The binder covers an exposed strand edge of its target, along with the neighbouring sheet face and nearby helical residues. The target is a beta-lactamase-inhibitor-like PepSY-like domain-containing protein from Weeksellaceae, and the 64-residue minibinder meets it with its second strand and first helix.

Target sequence: MLNRVYLTASLFVVLSSLLLAQKVTTSKFGEIGYTMSQKQVAALTPDKLAVYEVTNKYMPEQDIIVHGIKYHISYYKNMKTNQFEVYTVSSSDQKISTLSGIKIGSTLEDLWKSYKKYDISIQEGREDEETKSTRVFMINDIDNGCTLSFYLKNNVVVKMMLSNESGYLNNNIYED

Starting binder: MERTQYVVRTEVINPTLENIGQVLINYVWATSPDDAIARARADVRMLRHQLGFDEDDVEMRVIG

Predicted starting complex, target first:
Amino acid sequence: MLNRVYLTASLFVVLSSLLLAQKVTTSKFGEIGYTMSQKQVAALTPDKLAVYEVTNKYMPEQDIIVHGIKYHISYYKNMKTNQFEVYTVSSSDQKISTLSGIKIGSTLEDLWKSYKKYDISIQEGREDEETKSTRVFMINDIDNGCTLSFYLKNNVVVKMMLSNESGYLNNNIYED
Amino acid sequence: MERTQYVVRTEVINPTLENIGQVLINYVWATSPDDAIARARADVRMLRHQLGFDEDDVEMRVIG
């Protein structure tokens, strides 16, 4: 039985899917916005195959598929809204690219060319379980308070992650 | 004085952390080696949730 609230939410999700544009901006990673609540993320897809997994009650995580693109999302609790909101979004889908044009398959040389004027952190020796990458190229976008992370395997980007560090630092009540 | 790129080797020295001995290489635009260390500390603090350590868990040394 579908009540008026469910019907309205379902219709909104269907209409949103008709837009079809997949973009990464400083506030969005594909269709996932960093200010979205956990419930808003769940409403993005009619896909019954979407998977939601809560592994840490302080920072729950979720895999979700939206228009054929798989995202991994972590949340933080925003103390001002008392809602879990997007903290990090990552994907290994080849259709996603950053504003600078970096995507899956870009090289370490491409990253240096794009970001040499930024402060750069390269972490080595910590294996990412999902991709088996052992090197992460990280930059801070000070203007947005966001961090871009590029997981490298054999110096080729295999996963990208956008993190809303400013939102987490300013609004999180779980600062252990 | 003009900023130039310094290379700062950052190593996790906190023995309570699983990632003790892990190395992070920080490339920072700074005016001096001391400024480079200050900037590298700020960058580690910004990234601390992704890194699993913070600027108080590490030893930093300007290299090259």

All structures and binding outcomes here are predicted, and none is measured. Residues numbered above 64 are the target's; the rest are the binder's unless marked. Each mutant is built on and compared with the current lead, initially the starting binder.

Asn26, on the binder's strand, hydrogen-bonds to Ser121. Before Asn26Leu goes on the order sheet, does it hurt binding? Yes, predicted binding suffers. The mutant cannot be placed reliably, perhaps because leucine cannot make that bond.

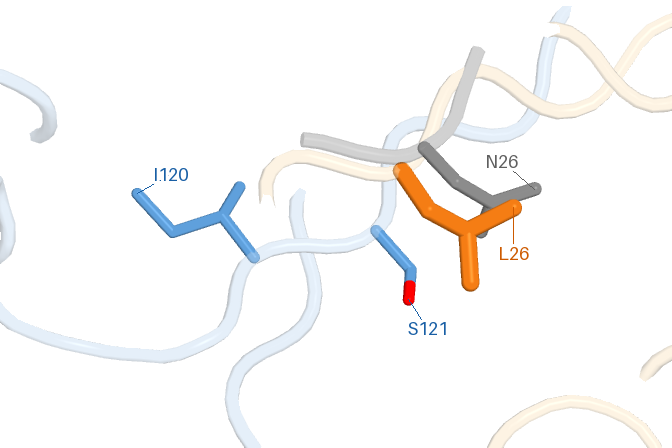
Asn26Leu beside target Ile120 and Ser121, with the old side chain gray, the new orange and target residues blue. Dashes in these pictures mark polar contacts in a single prediction; the text goes by what most predictions agree on, which may be fewer bonds.

What is the expected outcome of Trp29Phe/His49Phe, given that strand residue Trp29 hydrogen-bonds to Lys116 and Asp119, and helix residue His49 to Tyr168? Probably much improved binding, making this the current lead. Phe29 rests against Lys117 and Tyr118, Phe49 meets Tyr168, Leu169 and Ile173, and Val23 gains a backbone bond with Glu124. Broader nonpolar contact may help, but neither change can be credited alone.

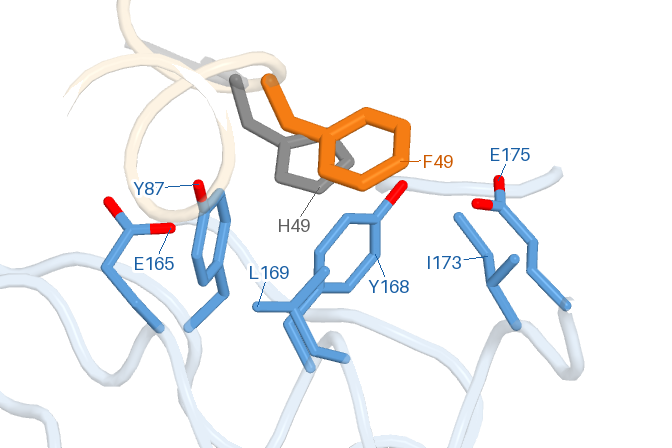
His49Phe near target Tyr168, Leu169 and Ile173.

Phe29 touches Lys117 and Tyr118, while helix residue Arg45 has no lasting contact. Suppose Phe29Ile/Arg45Tyr is introduced: what happens? Binding probably weakens greatly. Ile29 meets Trp112, Tyr45 stays unengaged, and the binder shifts, apparently changing the register of the paired strands.

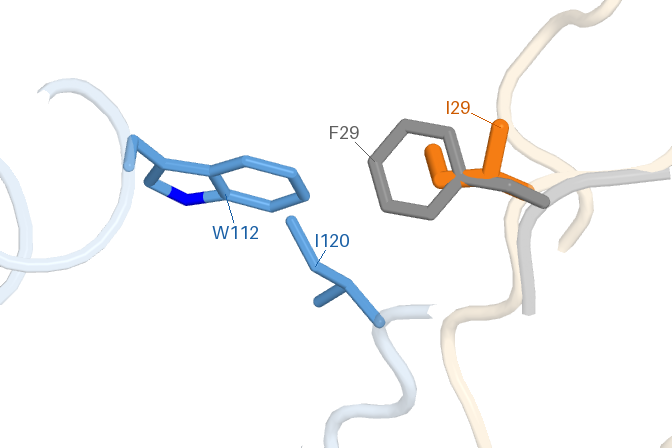
Phe29Ile near target Trp112 and Ile120.

If we introduce Asn26Leu into this lead, where Asn26 still bonds to Ser121, should we expect improvement? No, expect a steep decline. No dependable placement emerges, again suggesting that the bond matters.

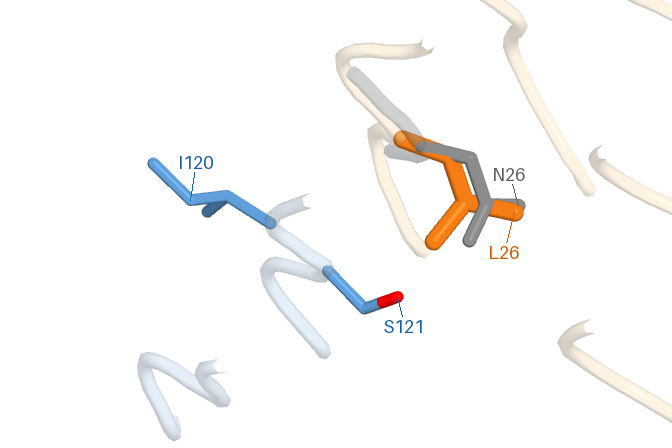
Asn26Leu with target Ile120 and Ser121.

On the helix, Arg48 grazes Leu169, while Leu51 touches Met138 and bonds through its backbone to Arg126. Could Arg48His/Leu51Arg cost some grip? Yes, the modelled grip loosens. Neither new residue keeps a steady contact, and Gln50 loses its bond to Ser149. Arginine may be a poor substitute for leucine's nonpolar packing.

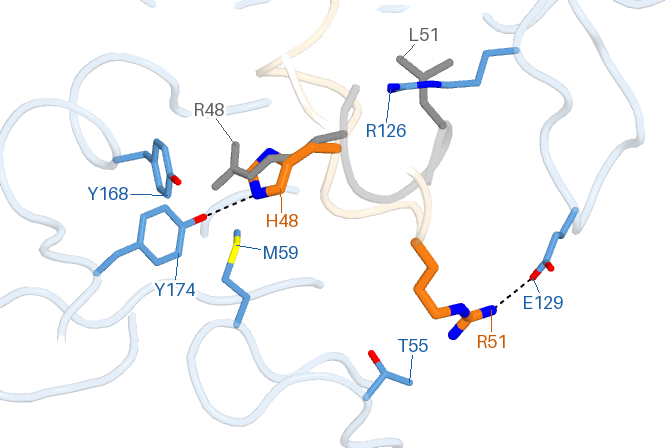
Arg48His/Leu51Arg with target Arg126, Glu129 and Tyr168.

Is Leu51Phe, at that same contact with Met138 and Arg126, enhancing, neutral or detrimental? Strongly detrimental, by prediction. Phe51 keeps both partners and adds Gln123, while Gln50 trades Ser149 for Glu165. These contacts do not explain so large a loss.

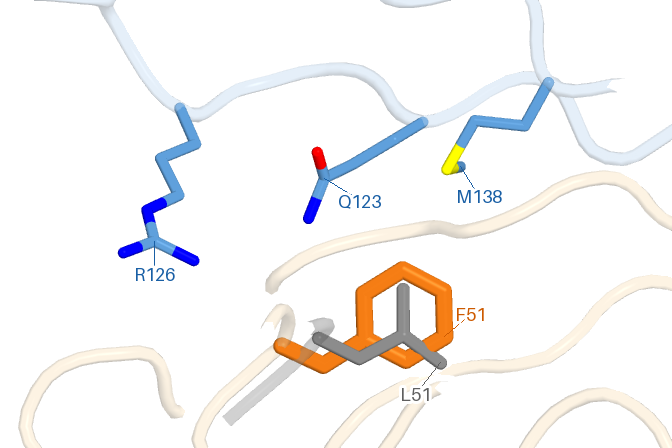
Leu51Phe among target Gln123, Arg126 and Met138.

Strand residue Tyr27 lies against Trp112, Ile120 and Ile122, and helix residue Leu47 against Thr147 and Glu165. Before we order Tyr27Glu/Leu47Met, does it hurt? Yes, computed binding suffers badly. Glu27 keeps only the backbone bond with Ile120, while Met47 reaches Ser121, Met138, Asn140 and Thr147. Replacing a ring with a charge on a hydrophobic patch is a plausible cause, though not isolated.

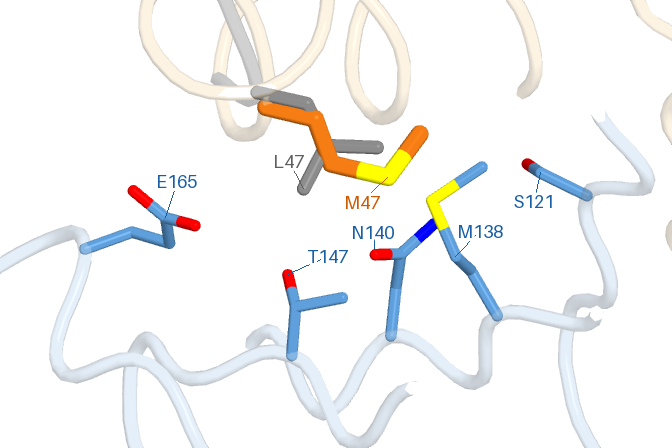
Leu47Met near target Met138, Asn140 and Thr147.

Strand residue Leu24 touches Ser121 and Gln123; Phe49 touches Tyr168, Leu169 and Ile173. What outcome is expected from Leu24Met/Phe49Trp? Probably greatly diminished binding. Met24 keeps only Ser121, and Trp49 settles against target Met59, Tyr87 and Tyr168. Lost packing at either site could be responsible.

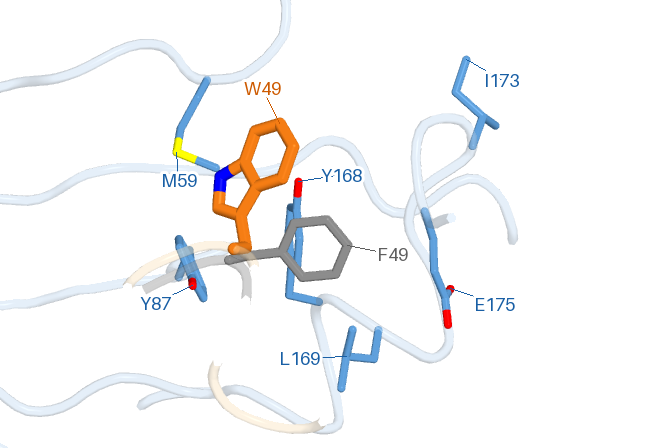
Phe49Trp near target Met59, Tyr87 and Tyr168.

Helix residue Asp43 sits close to the similarly charged Asp119. Suppose we make Asp43Ile: what happens to binding? It likely improves, and this becomes the current lead. Ile43 nestles against Asn140 and Ile142, presumably replacing repulsion with useful packing.

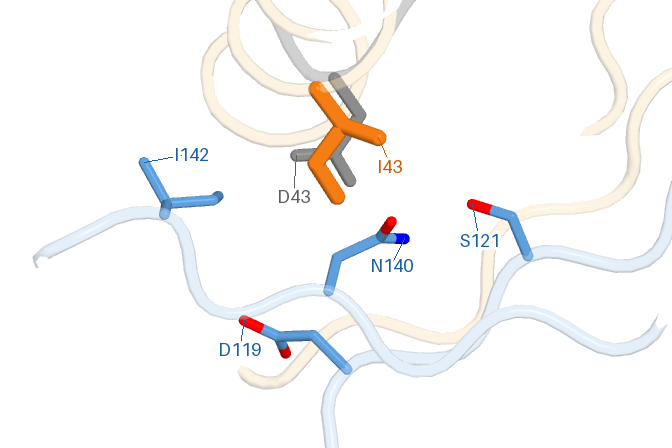
Asp43Ile among target Asp119, Asn140 and Ile142.

Leu24 touches Ser121 and Gln123, and Leu47 touches Thr147 and Glu165. Should we expect Leu24Phe/Leu47Phe to improve the binder? No, expect a large decline. Phe24 keeps only Gln123; Phe47 adds Met138 and Asn140, but neighbouring helix residues lose contacts. The rings may be too bulky.

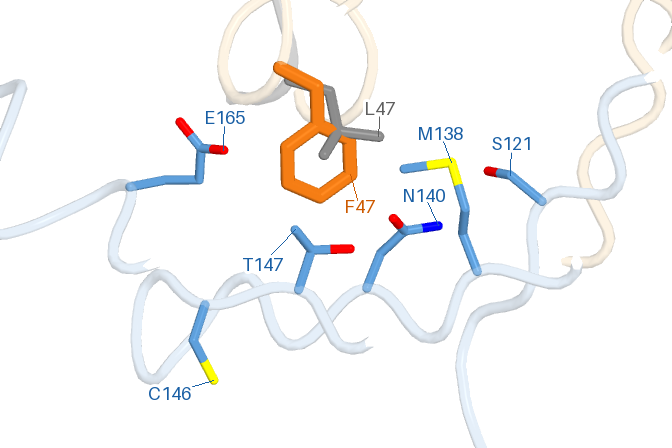
Leu47Phe near target Met138, Asn140 and Thr147.

Could Met46Arg cost some grip, given that this helix methionine lies against Asn140, Gly145 and Glu165? Yes, the predicted grip loosens sharply. Arg46 bonds to Thr147 and touches Glu165, but the binder shifts, breaking the Ile25–Ile122 and Asn26–Ser121 bonds. The site seems to accommodate a long, charged side chain poorly.

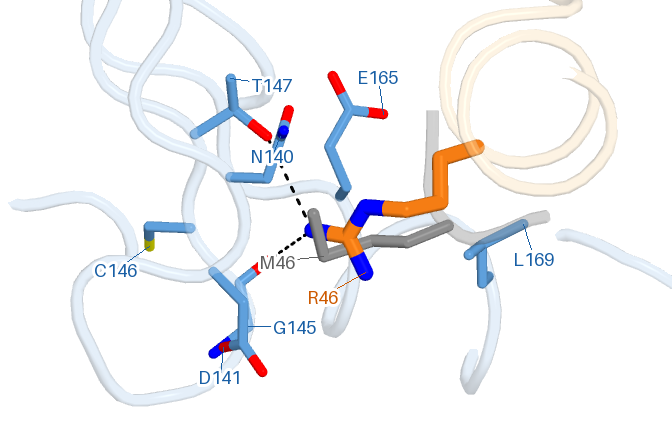
Met46Arg near target Asn140, Thr147 and Glu165.

Met46 and Leu47 together cover Asn140, Gly145, Thr147 and Glu165. Is Met46Phe/Leu47Phe enhancing, neutral or detrimental? Detrimental, as modelled. Both rings reach Ile142, but Ile43 loses that partner and Gln50 loses its backbone bond to Arg126. Larger side chains may displace their neighbours.

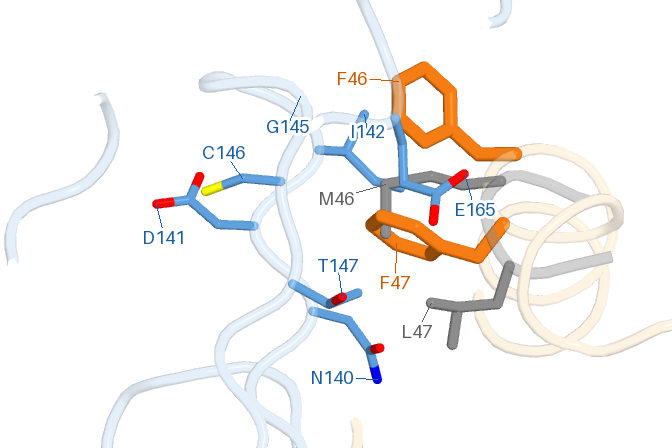
Met46Phe/Leu47Phe near target Ile142, Thr147 and Glu165.

With Ile43 present, Asn26 still bonds to Ser121. Before ordering Asn26Leu here, should we expect harm? Yes, predicted binding suffers severely. Leu26 only brushes Ile120 and Ser121, apparently offering little in return for the lost bond.

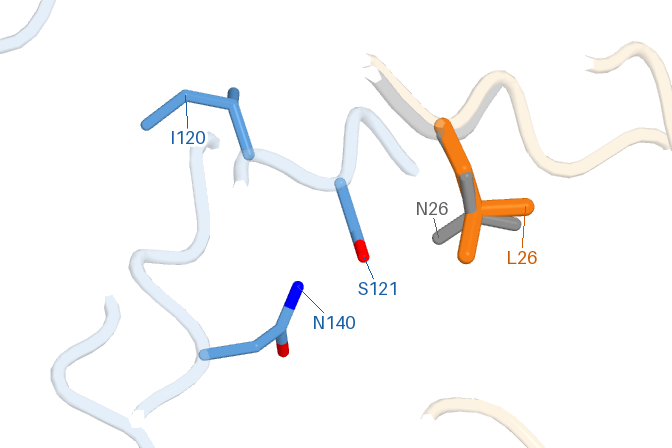
Asn26Leu beside target Ile120, Ser121 and Asn140.

Phe29 rests on Lys117 and Tyr118, and Ile43 on Asn140 and Ile142. What is the expected outcome of Phe29Trp/Ile43Leu? Probably diminished binding. Trp29 adds hydrogen bonds to the Lys117 and Tyr118 backbone and Leu43 keeps both partners, but Gln50 loses its bond to Arg126. Leucine's different branching might nudge the helix, though the changes are not separated.

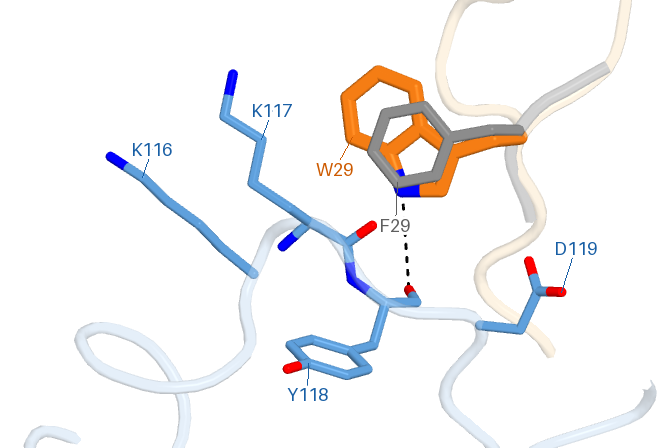
Phe29Trp beside target Lys117, Tyr118 and Asp119.

Strand residue Val28 grazes Asp119, and Ile43 meets Asn140 and Ile142. Suppose Val28Lys/Ile43Gln is introduced: what happens? Binding probably weakens greatly. Lys28 forms a salt bridge with Asp119 and Gln43 bonds to Ser121, but position 43 loses Ile142, and Gln50 loses its bonds to Arg126 and Glu165. The new polar contacts seem not to compensate.

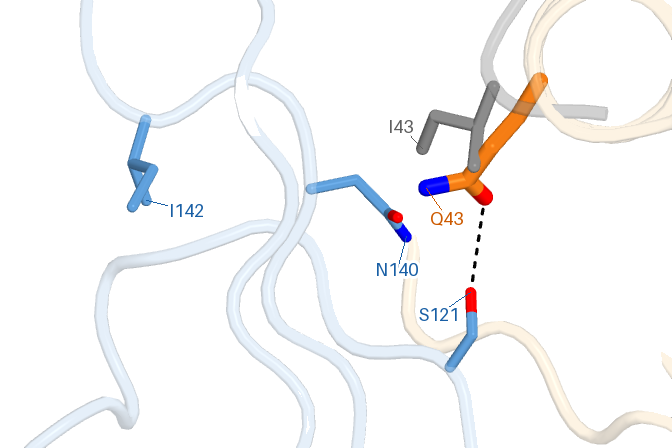
Ile43Gln among target Ser121, Asn140 and Ile142.

Phe29 touches Lys117 and Tyr118, while Phe49 now touches target Met59, Tyr87 and Tyr168. If we introduce Phe29Trp/Phe49His, should the binder improve? Yes, improvement is expected, and this becomes the current lead. Trp29 hydrogen-bonds to the Lys117 and Tyr118 backbone; His49 bonds to Tyr168 and keeps Tyr87. These bonds may help, but the mutant reverses an earlier favorable pair, so the preference may depend on Ile43 in a way the contacts leave unclear.

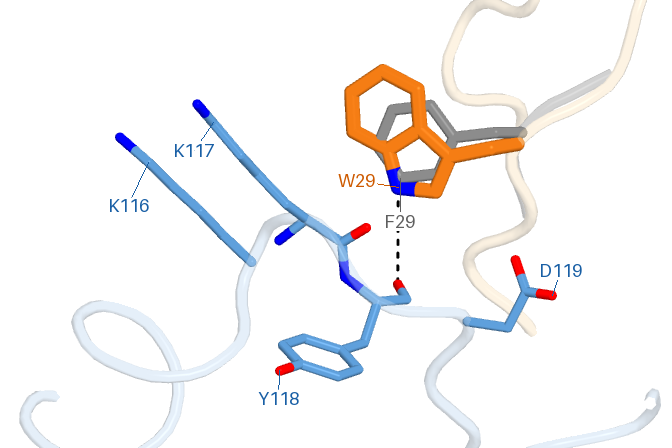
Phe29Trp along target Lys116 to Asp119.

Trp29 holds that loop backbone, and Met46 contacts Asn140, Ile142, Gly145 and Glu165. Could Trp29Phe/Met46Arg cost some grip? Yes, the computed grip loosens greatly. Phe29 moves to Trp112 and Ile120, and Arg46 bonds to Asn140 and Thr147. The binder shifts much as with Met46Arg alone, which points to arginine as a likely cause.

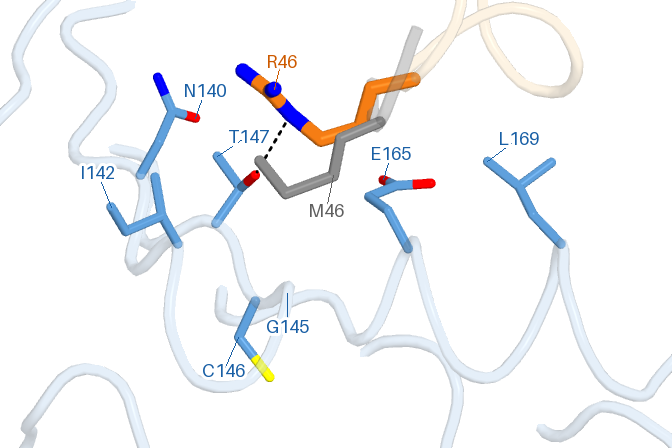
Met46Arg among target Asn140, Thr147 and Glu165.

Is Asn26Tyr, which replaces the hydrogen-bond partner of Ser121, enhancing, neutral or detrimental? Strongly detrimental, by prediction. Tyr26 touches Ser121 without bonding, and the Val23–Glu124 backbone bond disappears. Like leucine, tyrosine seems unable to stand in for the small amide.

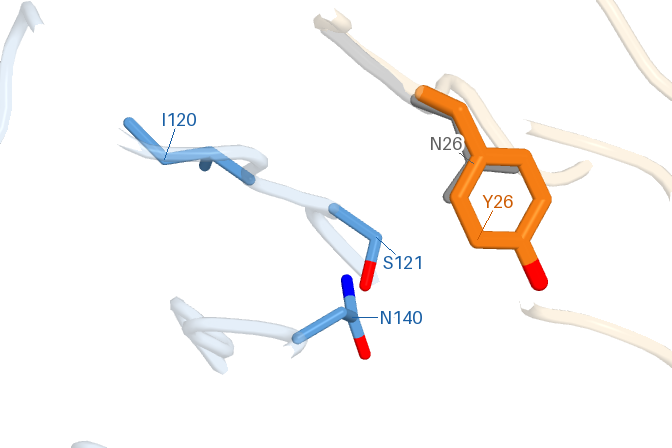
Asn26Tyr beside target Ile120, Ser121 and Asn140.

Trp29 bonds to Lys117 and Tyr118, and Met46 sits among Asn140, Ile142, Gly145 and Glu165. Before Trp29Thr/Met46Lys is ordered, does it hurt? Yes, modelled binding suffers. Thr29 keeps only its backbone bond to Asp119. Lys46 forms a salt bridge with Asp141, while Arg39 loses its own with Asp119. Lost packing at either changed position may outweigh the new charge pair.

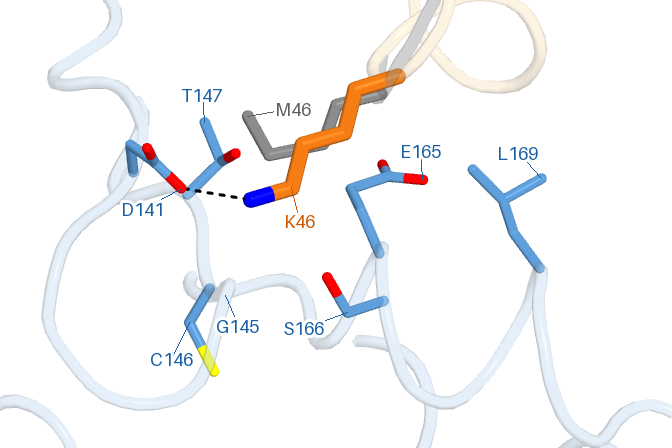
Met46Lys near target Asp141, Gly145 and Glu165.

The best design overall is the lead produced by Phe29Trp/Phe49His: MERTQYVVRTEVINPTLENIGQVLINYVWATSPDDAIARARAIVRMLRHQLGFDEDDVEMRVIG

It differs from the start only by Asp43Ile, yet is predicted to bind far better, with a confidently modelled interface.

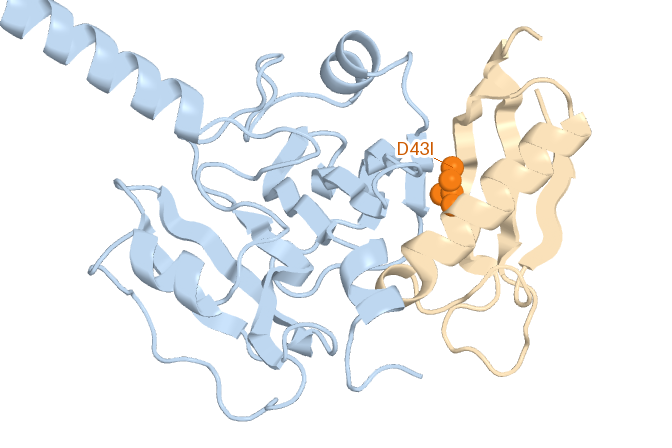
The final complex, with the target pale blue, the binder pale orange and Asp43Ile as orange spheres.

The predictions favor a binder strand whose backbone at positions 23, 25 and 27 pairs with target Glu124, Ile122 and Ile120. Along it, they favor the small polar Asn26 for Ser121 and an aromatic residue at 29 for the Lys117 loop. Leu24 and the aromatic Tyr27 also look worth keeping, although they are changed only in double mutants.

On the helix, they favor nonpolar Ile43 over a negative charge near Asp119, flexible, uncharged Met46, and leucines at 47 and 51, supported by polar contacts from Arg39 and Gln50. With Ile43 present, the hydrogen-bonding rings of Trp29 and His49 are preferred as a pair. They disfavor leucine or tyrosine at 26, positive charge at 46, and bulky rings at 47 or 51. An added contact seldom improves predicted binding when it costs existing packing or shifts the strand pairing.